Designing a minibinder for a Clostridium DUF3785 family protein

The surface that the binder covers on this target, a DUF3785 family protein from Clostridium, is made mostly of beta strands and the loops beside them. Acidic side chains lie among tyrosines and other uncharged residues, and the target's C-terminal tail runs along one side.

Target sequence: MKSFKFKHNDEEFILSEDNLSYMEADEIEGFNIEKVLEILAEAKEKVQFDYEYYADNCEECSNSETVDKKYYRFLEYHFYMFIKEGKYIMSNISNDFENTTYSRLEKNRSIDESYIVSIIVCESCRSFTIEIEQCDM

The starting design is a helical minibinder of 70 residues: QEERAELFMEFALKLLESIRASAKSEESKERLDQYIERYEAIKNSGLSLEEKVSAIARLLRKVAFRFLNQ

The predicted pose of the binder on its target:
Amino acid sequence: MKSFKFKHNDEEFILSEDNLSYMEADEIEGFNIEKVLEILAEAKEKVQFDYEYYADNCEECSNSETVDKKYYRFLEYHFYMFIKEGKYIMSNISNDFENTTYSRLEKNRSIDESYIVSIIVCESCRSFTIEIEQCDM
Amino acid sequence: QEERAELFMEFALKLLESIRASAKSEESKERLDQYIERYEAIKNSGLSLEEKVSAIARLLRKVAFRFLNQ
């Protein structure tokens, strides 16, 4: 089983299909949990999770840490992915992207859609969600 | 410096509100309302000023890529 490990404040986290709660991905060929884990593994040290704050508690455990009693704290990392004719092409953190730019890919018609991919991790129960958000082009 | 951080956060909010005012679809409006809510959560939190600036900068980067092709 593919997994990705990271540390935050001396605490180790593991992302794998076993603790994936929900993933948005139905419409994009070649984009799935295995691909996400592969993208993260290739990027390694570029992947740095940071605290992010949401109005709603963790849907799995309801035990997320609160900030000022109004907001719930999660760990989040986001990156961008690029699509052509409904198929995954590359991400901004992939090795294939190092010698190009979003503008060049768009200009030469190598891509026709882009998405923000957000990986959101519960610090308490260690489940995570992958959300995508299509960008205006 | 504290003054520059406050100016940055004021700029960030004005930018978010400007993009929100230009939103055309209900989906975009809802998403931008969520981003503004997250901005307010960060700003009004007990985080240090440095942590607030960092989190708001990350939020702005997502919004810029999502709505401004940045």

All structures here are computed rather than measured, so read every effect on binding as a prediction. Each candidate makes substitutions in the binder that is the running best, initially the starting design, and is compared with it.

Candidate 1 makes E37D, K62E and F65Y. Binder Glu37 grazes target Ala55. Lys62 forms a salt bridge with target Glu76, hydrogen-bonds to Ser118 and lies against His78 and Ile116, while Phe65 rests on target Tyr80, Ser114, Ile116 and Cys135. Would you expect binding to improve, suffer or hold?

Result: It likely suffers, and the model cannot place the binder reliably. A negative charge facing target Glu76 is a plausible cause, though the substitutions are not tested separately.

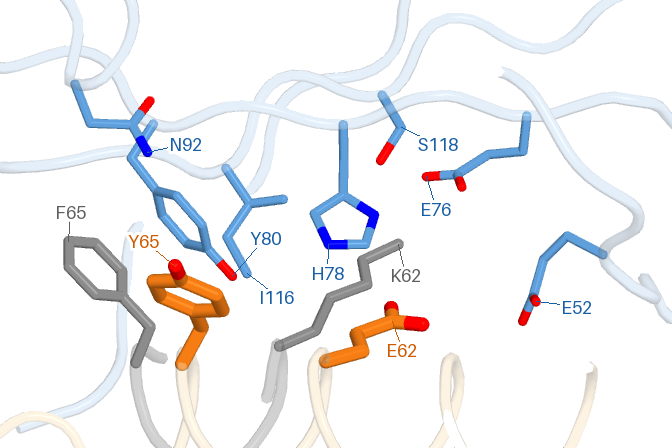
F65Y and K62E near target Glu76, His78 and Tyr80, with old side chains gray, new ones orange and target residues blue. Here and below, any dashes link polar atoms that lie close in one sampled model; the text counts only contacts that most of the models share.

Candidate 2 makes S45R, K62R and F67L. Binder Ser45 brushes target Val67 and Asp68, Lys62 pairs with target Glu76, and Phe67 just reaches target Asp136. Do these substitutions reduce affinity?

Result: Yes, predicted affinity falls sharply, with no dependable pose. Arginine keeps the positive charge at 62, but its broader tip may fit poorly between target Glu76 and Ser118.

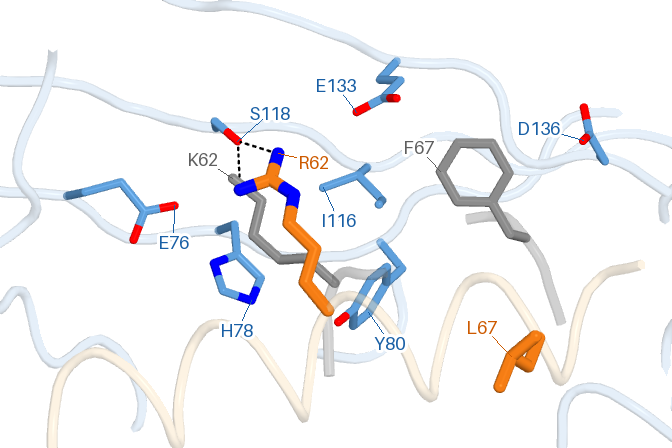
K62R and F67L with target Glu76, Ser118 and Asp136.

Candidate 3 makes R58M, R61K and N69I. Binder Arg58 forms salt bridges with target Asp50 and Glu52 and hydrogen-bonds to the Tyr51 backbone. Arg61 skims target His78 and Tyr80, and Asn69 skims target Tyr102, Asp136 and Met137. Does the association become less stable?

Result: Yes, it is predicted to be less stable, and its geometry is uncertain. Methionine cannot supply the charge pairing of Arg58, which may explain the loss.

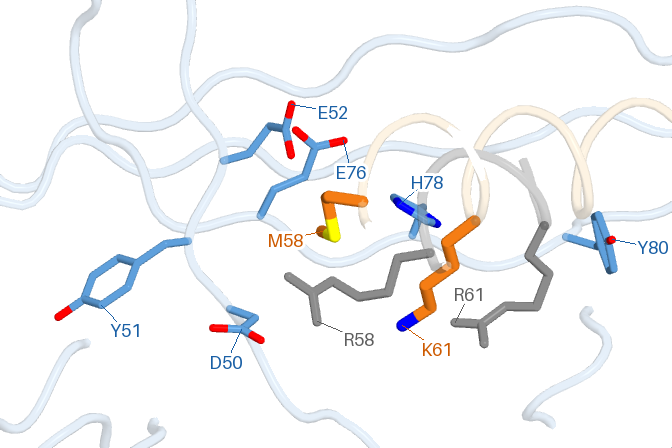
R58M and R61K with target Asp50, Glu52 and His78.

Candidate 4 makes E37S, A41V and R66H. On the binder's second helix, Glu37 grazes target Ala55 and Ala41 meets target Tyr71. On the third, Arg66 pairs with target Glu133 and Asp136 and bonds to the backbone nearby. Is binding improved, impaired or maintained?

Result: It is likely impaired, and no clear pose emerges. Histidine is shorter than arginine and mostly neutral, so it may give up the salt bridges without compensation here.

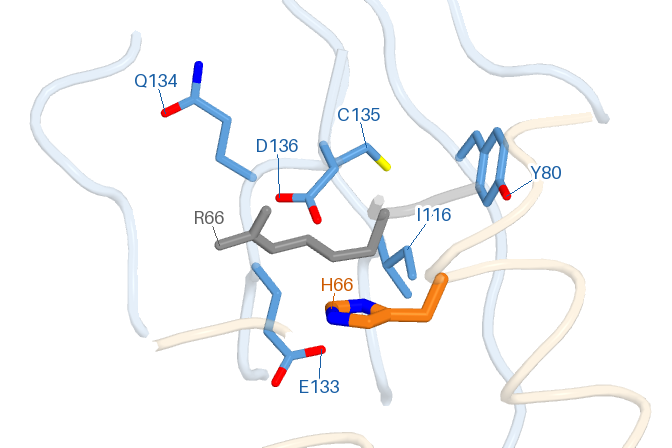
R66H with target Glu133, Gln134 and Asp136.

Candidate 5 makes R31M, R61K and K62R. Binder Arg31 pairs with target Glu133, Arg61 lightly touches target His78 and Tyr80, and Lys62 bonds to target Glu76 and Ser118. Does affinity drop?

Result: Yes, computed affinity drops greatly, leaving the binder's placement unresolved. Losing the charge at 31 and reshaping the one at 62 could both contribute.

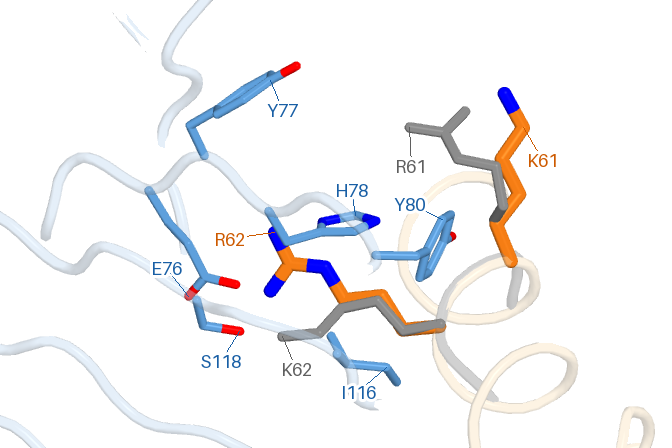
K62R and R61K, laid onto the earlier design's pose, with target Glu76, His78 and Tyr80.

Candidate 6 makes L47Y, F65L and F67R. Binder Leu47, in a loop, leans on target Tyr53. Phe65 covers the patch around target Tyr80 and Ile116, and Phe67 brushes target Asp136. Is the complex destabilized?

Result: Yes, it is predicted to be far less stable, with no trustworthy pose to show why. Leucine may cover the Tyr80 patch poorly, or tyrosine may crowd the binder's loop.

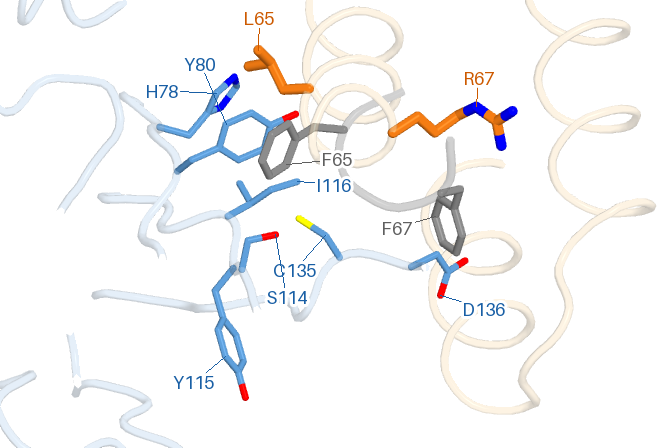
F65L and F67R with target Tyr80, Ile116 and Asp136.

Candidate 7 makes A41V and G46D. Binder Ala41 touches target Tyr71, while Gly46, in the following loop, has no steady partner. Do you estimate better, worse or unchanged binding?

Result: Binding likely improves greatly, and this becomes the running best. Val41 reaches target Tyr54 and Ala55 as well as Tyr71, to which Asp46 hydrogen-bonds. Binder Ile42 and Ser45 settle against target Tyr53 and Tyr71 respectively, although Arg58 loses its salt bridge to target Asp50 and Phe65 leaves target Ser114. A closer fit around the tyrosines probably outweighs those losses. A41V also appeared in candidate 4, so it does not ensure a gain.

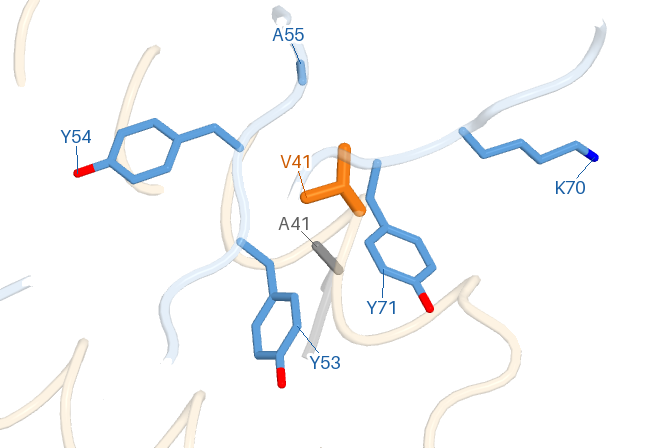
A41V with target Tyr54, Ala55 and Tyr71.

Candidate 8 adds S22A, R66H and N69H to the design carrying Val41 and Asp46. Binder Ser22 has no steady target contact, Arg66 pairs with target Glu133 and Asp136, and Asn69 skims target Tyr102 and the tail. Is affinity reduced?

Result: Yes, modelled affinity decreases. His66 hydrogen-bonds to target Glu133 and the Gln134 backbone and touches Ile116 and Met137. His69 meets target Tyr102 and Cys135, and Ala22 stays out of contact. These gains may not repay the lost salt bridges.

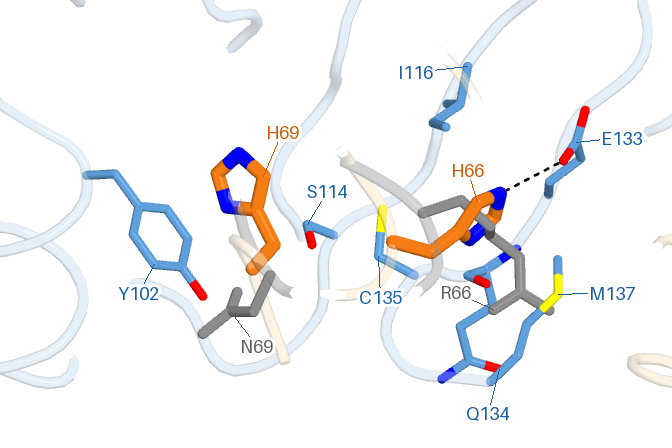
R66H and N69H with target Tyr102, Glu133 and Met137.

Candidate 9 makes S45A and F65M. Binder Ser45 lies against target Tyr71, and Phe65 against target Tyr80, Ile116 and Cys135. Does the association lose stability?

Result: Yes, it is expected to weaken. Met65 contacts target His78, Tyr80 and Ile116, with a backbone hydrogen bond to Tyr80. Ala45 still touches target Tyr71, but binder Asp46 and Leu47 let go of that residue, and Glu51 loses its hydrogen bond to target Tyr53. The cost may therefore lie in the binder's loop.

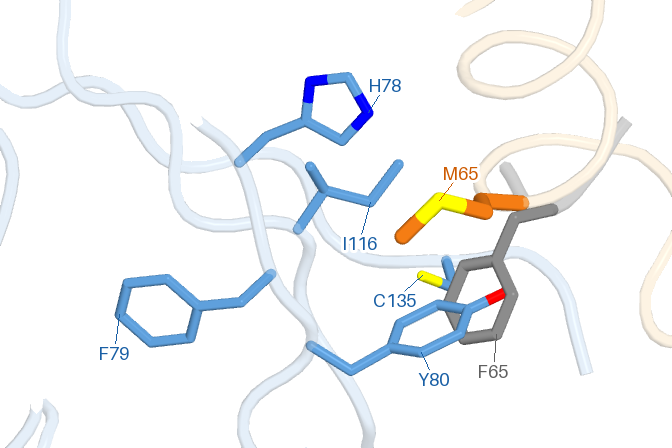
F65M with target His78, Tyr80 and Ile116.

Candidate 10 makes V41W and F65Y. Binder Val41 sits among target Tyr54, Ala55 and Tyr71, and Phe65 covers the target's Tyr80 patch. Will this help, harm or preserve binding?

Result: It likely does great harm. Tyr65 keeps its packing and adds a hydrogen bond to target Ser114, but Trp41 trades target Tyr54 and Ala55 for Tyr53. Binder Tyr35 and Glu37 also lose packing contacts, suggesting that the large ring pushes the second helix away.

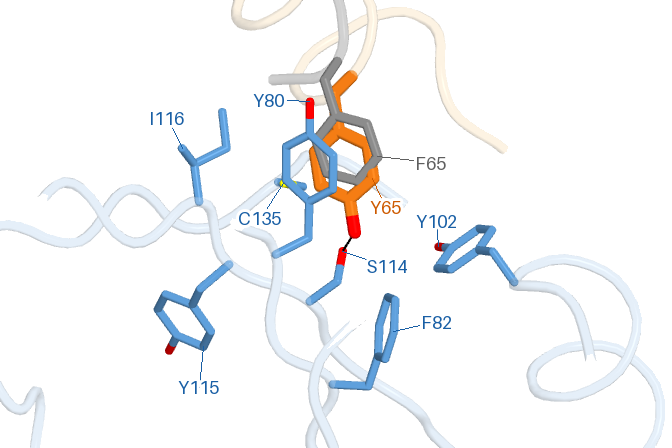
F65Y with target Tyr80, Ser114 and Ile116.

Candidate 11 makes R31H, R38Y and R58I. In the running best, Arg31 pairs with target Glu24 and touches Glu133, Arg38 pairs with target Glu52 and Glu76 and bonds to Tyr54, and Arg58 holds target Glu52 and the Tyr51 backbone. Does affinity decrease?

Result: Yes, predicted affinity decreases steeply, and the binder shifts. His31 has no steady contact, Tyr38 hydrogen-bonds to target Glu52 and touches Tyr53 and Tyr71, and Ile58 merely rests against target Glu52. Removing so much positive charge probably undermines the match to this acidic surface.

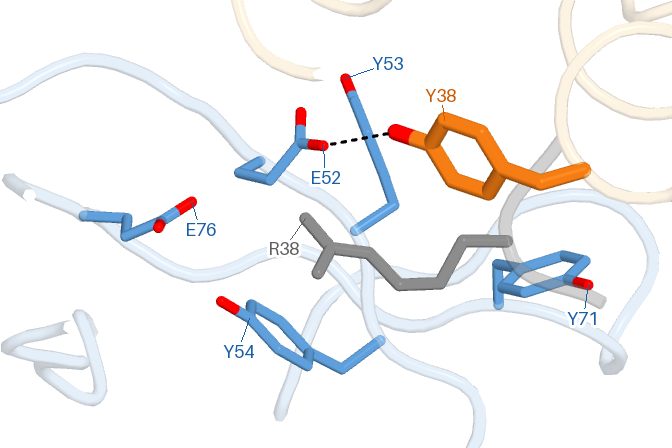
R38Y with target Glu52, Tyr53 and Tyr71.

Candidate 12 makes R58Y and N69Y. Binder Arg58 engages target Asp50, Tyr51 and Glu52, whereas Asn69 hardly reaches target Tyr102 and the tail. Is the pair less stable afterward?

Result: Yes, it is predicted to be much less stable, with no settled arrangement. As in candidate 3, positions 58 and 69 change together, but the lost arginine salt bridge seems the likelier cause.

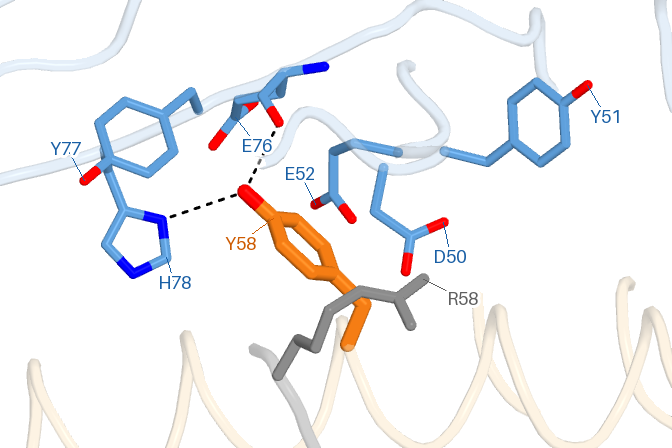
R58Y with target Asp50, Tyr51 and Glu52.

Candidate 13 makes R38V, V41M and F67Y. Binder Arg38 bridges target Glu52 and Glu76, Val41 nestles by target Tyr54, Ala55 and Tyr71, and Phe67 grazes target Asp136. Should binding strengthen, weaken or stay level?

Result: It likely weakens greatly, and the pose is unreliable. Valine has neither the reach nor the charge of Arg38, and methionine may be too long for position 41.

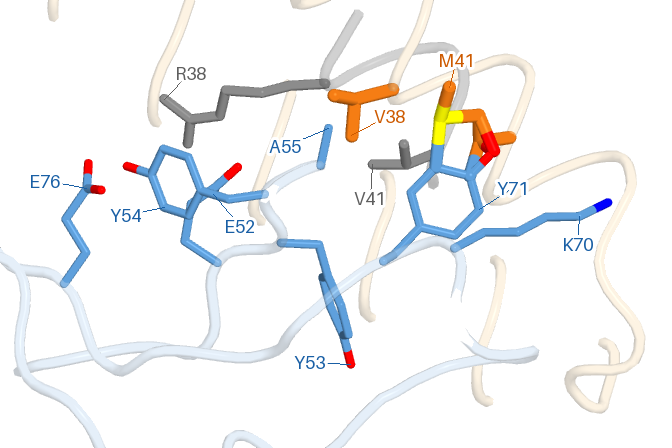
V41M and R38V with target Glu52, Tyr54 and Tyr71.

Candidate 14 makes L47Y and R66H. Binder Leu47 touches target Tyr53 and Tyr71, and Arg66 grips the target from Glu133 to Asp136. Does this lower affinity?

Result: Yes, expected affinity is far lower, and the model finds no convincing placement. Both candidates with Tyr47 fare badly, which hints at crowding, though the arginine's charge is also lost here.

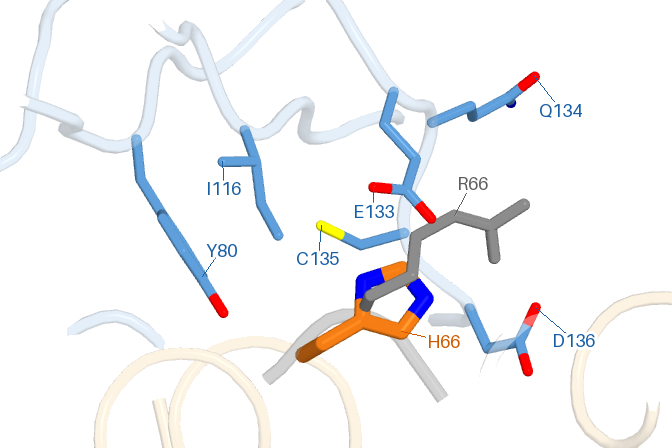
R66H with target Glu133, Cys135 and Asp136.

Candidate 15 makes K62I, R66F and F67A. Binder Lys62 pairs with target Glu76, Arg66 pairs with target Glu133 and Asp136, and Phe67 brushes that same aspartate. Does the association become less stable?

Result: Yes, its computed stability falls a long way, and no pose is well supported. Nonpolar side chains at 62 and 66 would plausibly leave the target's acids without partners.

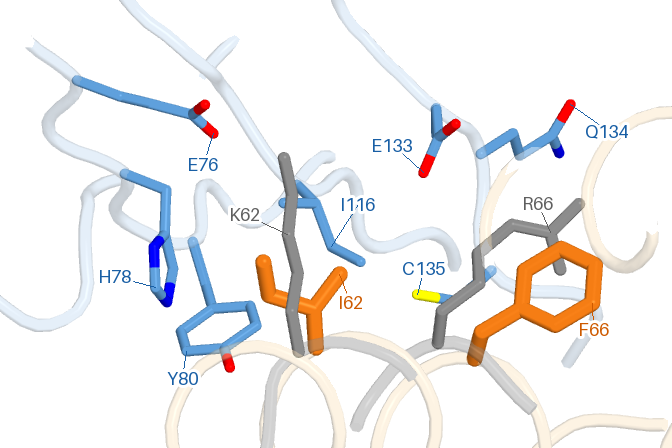
R66F and K62I with target Glu76, Ile116 and Glu133.

Candidate 16 makes F65M, R66H and N69H. Binder Phe65 rests on target Tyr80, Ile116 and Cys135, Arg66 pairs with target Glu133 and Asp136, and Asn69 skims target Tyr102 and the tail. Is binding improved, impaired or maintained?

Result: It is likely improved, giving a new running best. Met65 lies along target His78, Phe79, Tyr80 and Ile116. His66 hydrogen-bonds to target Glu133 and touches Ile116 and Met137. His69 fits among target Tyr80, Tyr102, Ser114 and Cys135 and hydrogen-bonds to Ser114. Both Met65 and His69 make backbone hydrogen bonds to target Tyr80. Binder Ser28 and Leu32 also engage the target's tail, while Arg38 loses its salt bridge to target Glu76.

These substitutions were split between candidates 8 and 9, which both lost ground. Flexible methionine may let His69 settle where phenylalanine did not, although those candidates also carried S22A or S45A, so cooperation remains an inference.

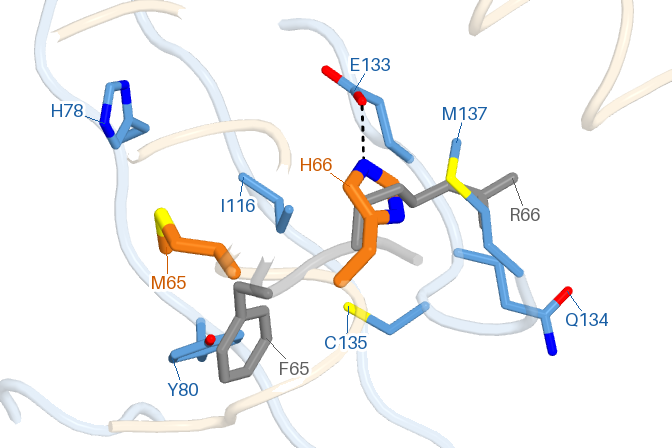
R66H and F65M with target Tyr80, Ile116, Glu133 and Met137.

Candidate 17 makes I19T and H66Q in this running best. Binder Ile19, on the first helix, has no steady target contact, and His66 touches target Ile116, Glu133 and Met137. Is affinity reduced?

Result: Yes, predicted affinity is greatly reduced. Gln66 gains a backbone bond to target Asp136 but loses the Glu133 hydrogen bond and the Met137 contact, and binder Ser28 and Leu32 release the tail. Thr19 remains off the interface but might disturb the binder's own fold, so either substitution could be responsible.

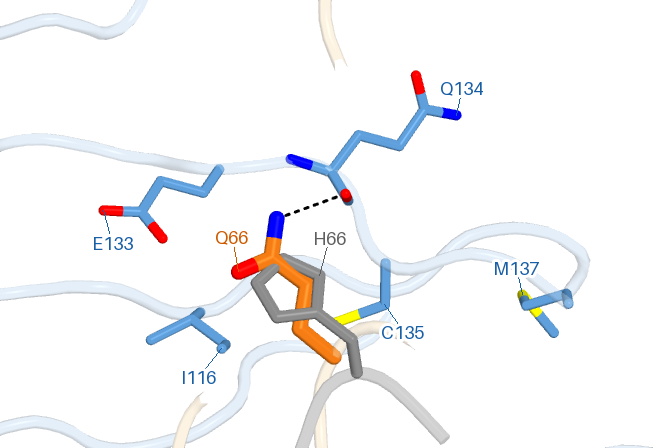
H66Q with target Ile116, Glu133 and Met137.

Candidate 18 makes E37T, S45L and K62L. Binder Glu37 touches target Ala55, Ser45 touches target Tyr71, and Lys62 now pairs with target Glu76 and Glu133 while bonding to Ser118. Is the complex destabilized?

Result: Yes, it is modelled as far less stable. Thr37 loses contact, Leu45 spreads over target Tyr53, Val67 and Tyr71, and Leu62 lies on target His78 and Ile116. The added packing apparently cannot replace the lysine's polar bonds.

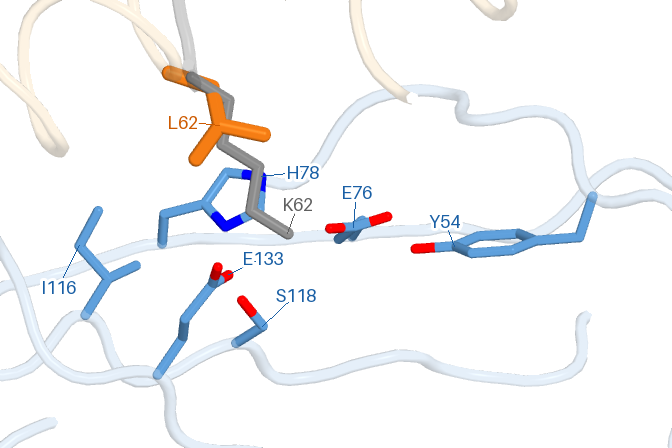
K62L with target Glu76, Ser118 and Glu133.

The best design overall is candidate 16, which carries A41V, G46D, F65M, R66H and N69H. It is predicted to bind far better than the start, with a confidently modelled interface.

Final sequence: QEERAELFMEFALKLLESIRASAKSEESKERLDQYIERYEVIKNSDLSLEEKVSAIARLLRKVAMHFLHQ

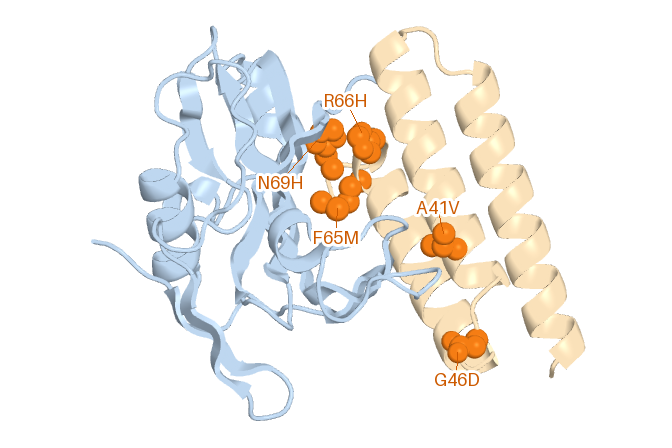
The final complex, with the target pale blue, the binder pale orange and the side chains that differ from the start as orange spheres.

Because substitutions always came in groups, the preferences of single positions are inferred. The predictions favor positive charges facing the target's acids: binder Arg38 and Arg58 at target Glu52, Arg31 at target Glu133, and Lys62 between target Glu76 and Glu133. Every candidate that replaces one of these does worse, even when arginine stands in for lysine.

Around target Tyr53 and Tyr71, the predictions favor a compact nonpolar side chain at binder position 41, as in valine, and a loop with Ser45, hydrogen-bonding Asp46 and Leu47. At target Tyr80, Ile116 and the tail, they favor binder Met65, His66 and His69 as a set, combining flexible packing with rings that can hydrogen-bond. They argue against adopting only part of that set, placing bulky side chains at binder positions 41 or 47, or trading the salt bridges at 38, 58 and 62 for nonpolar contact.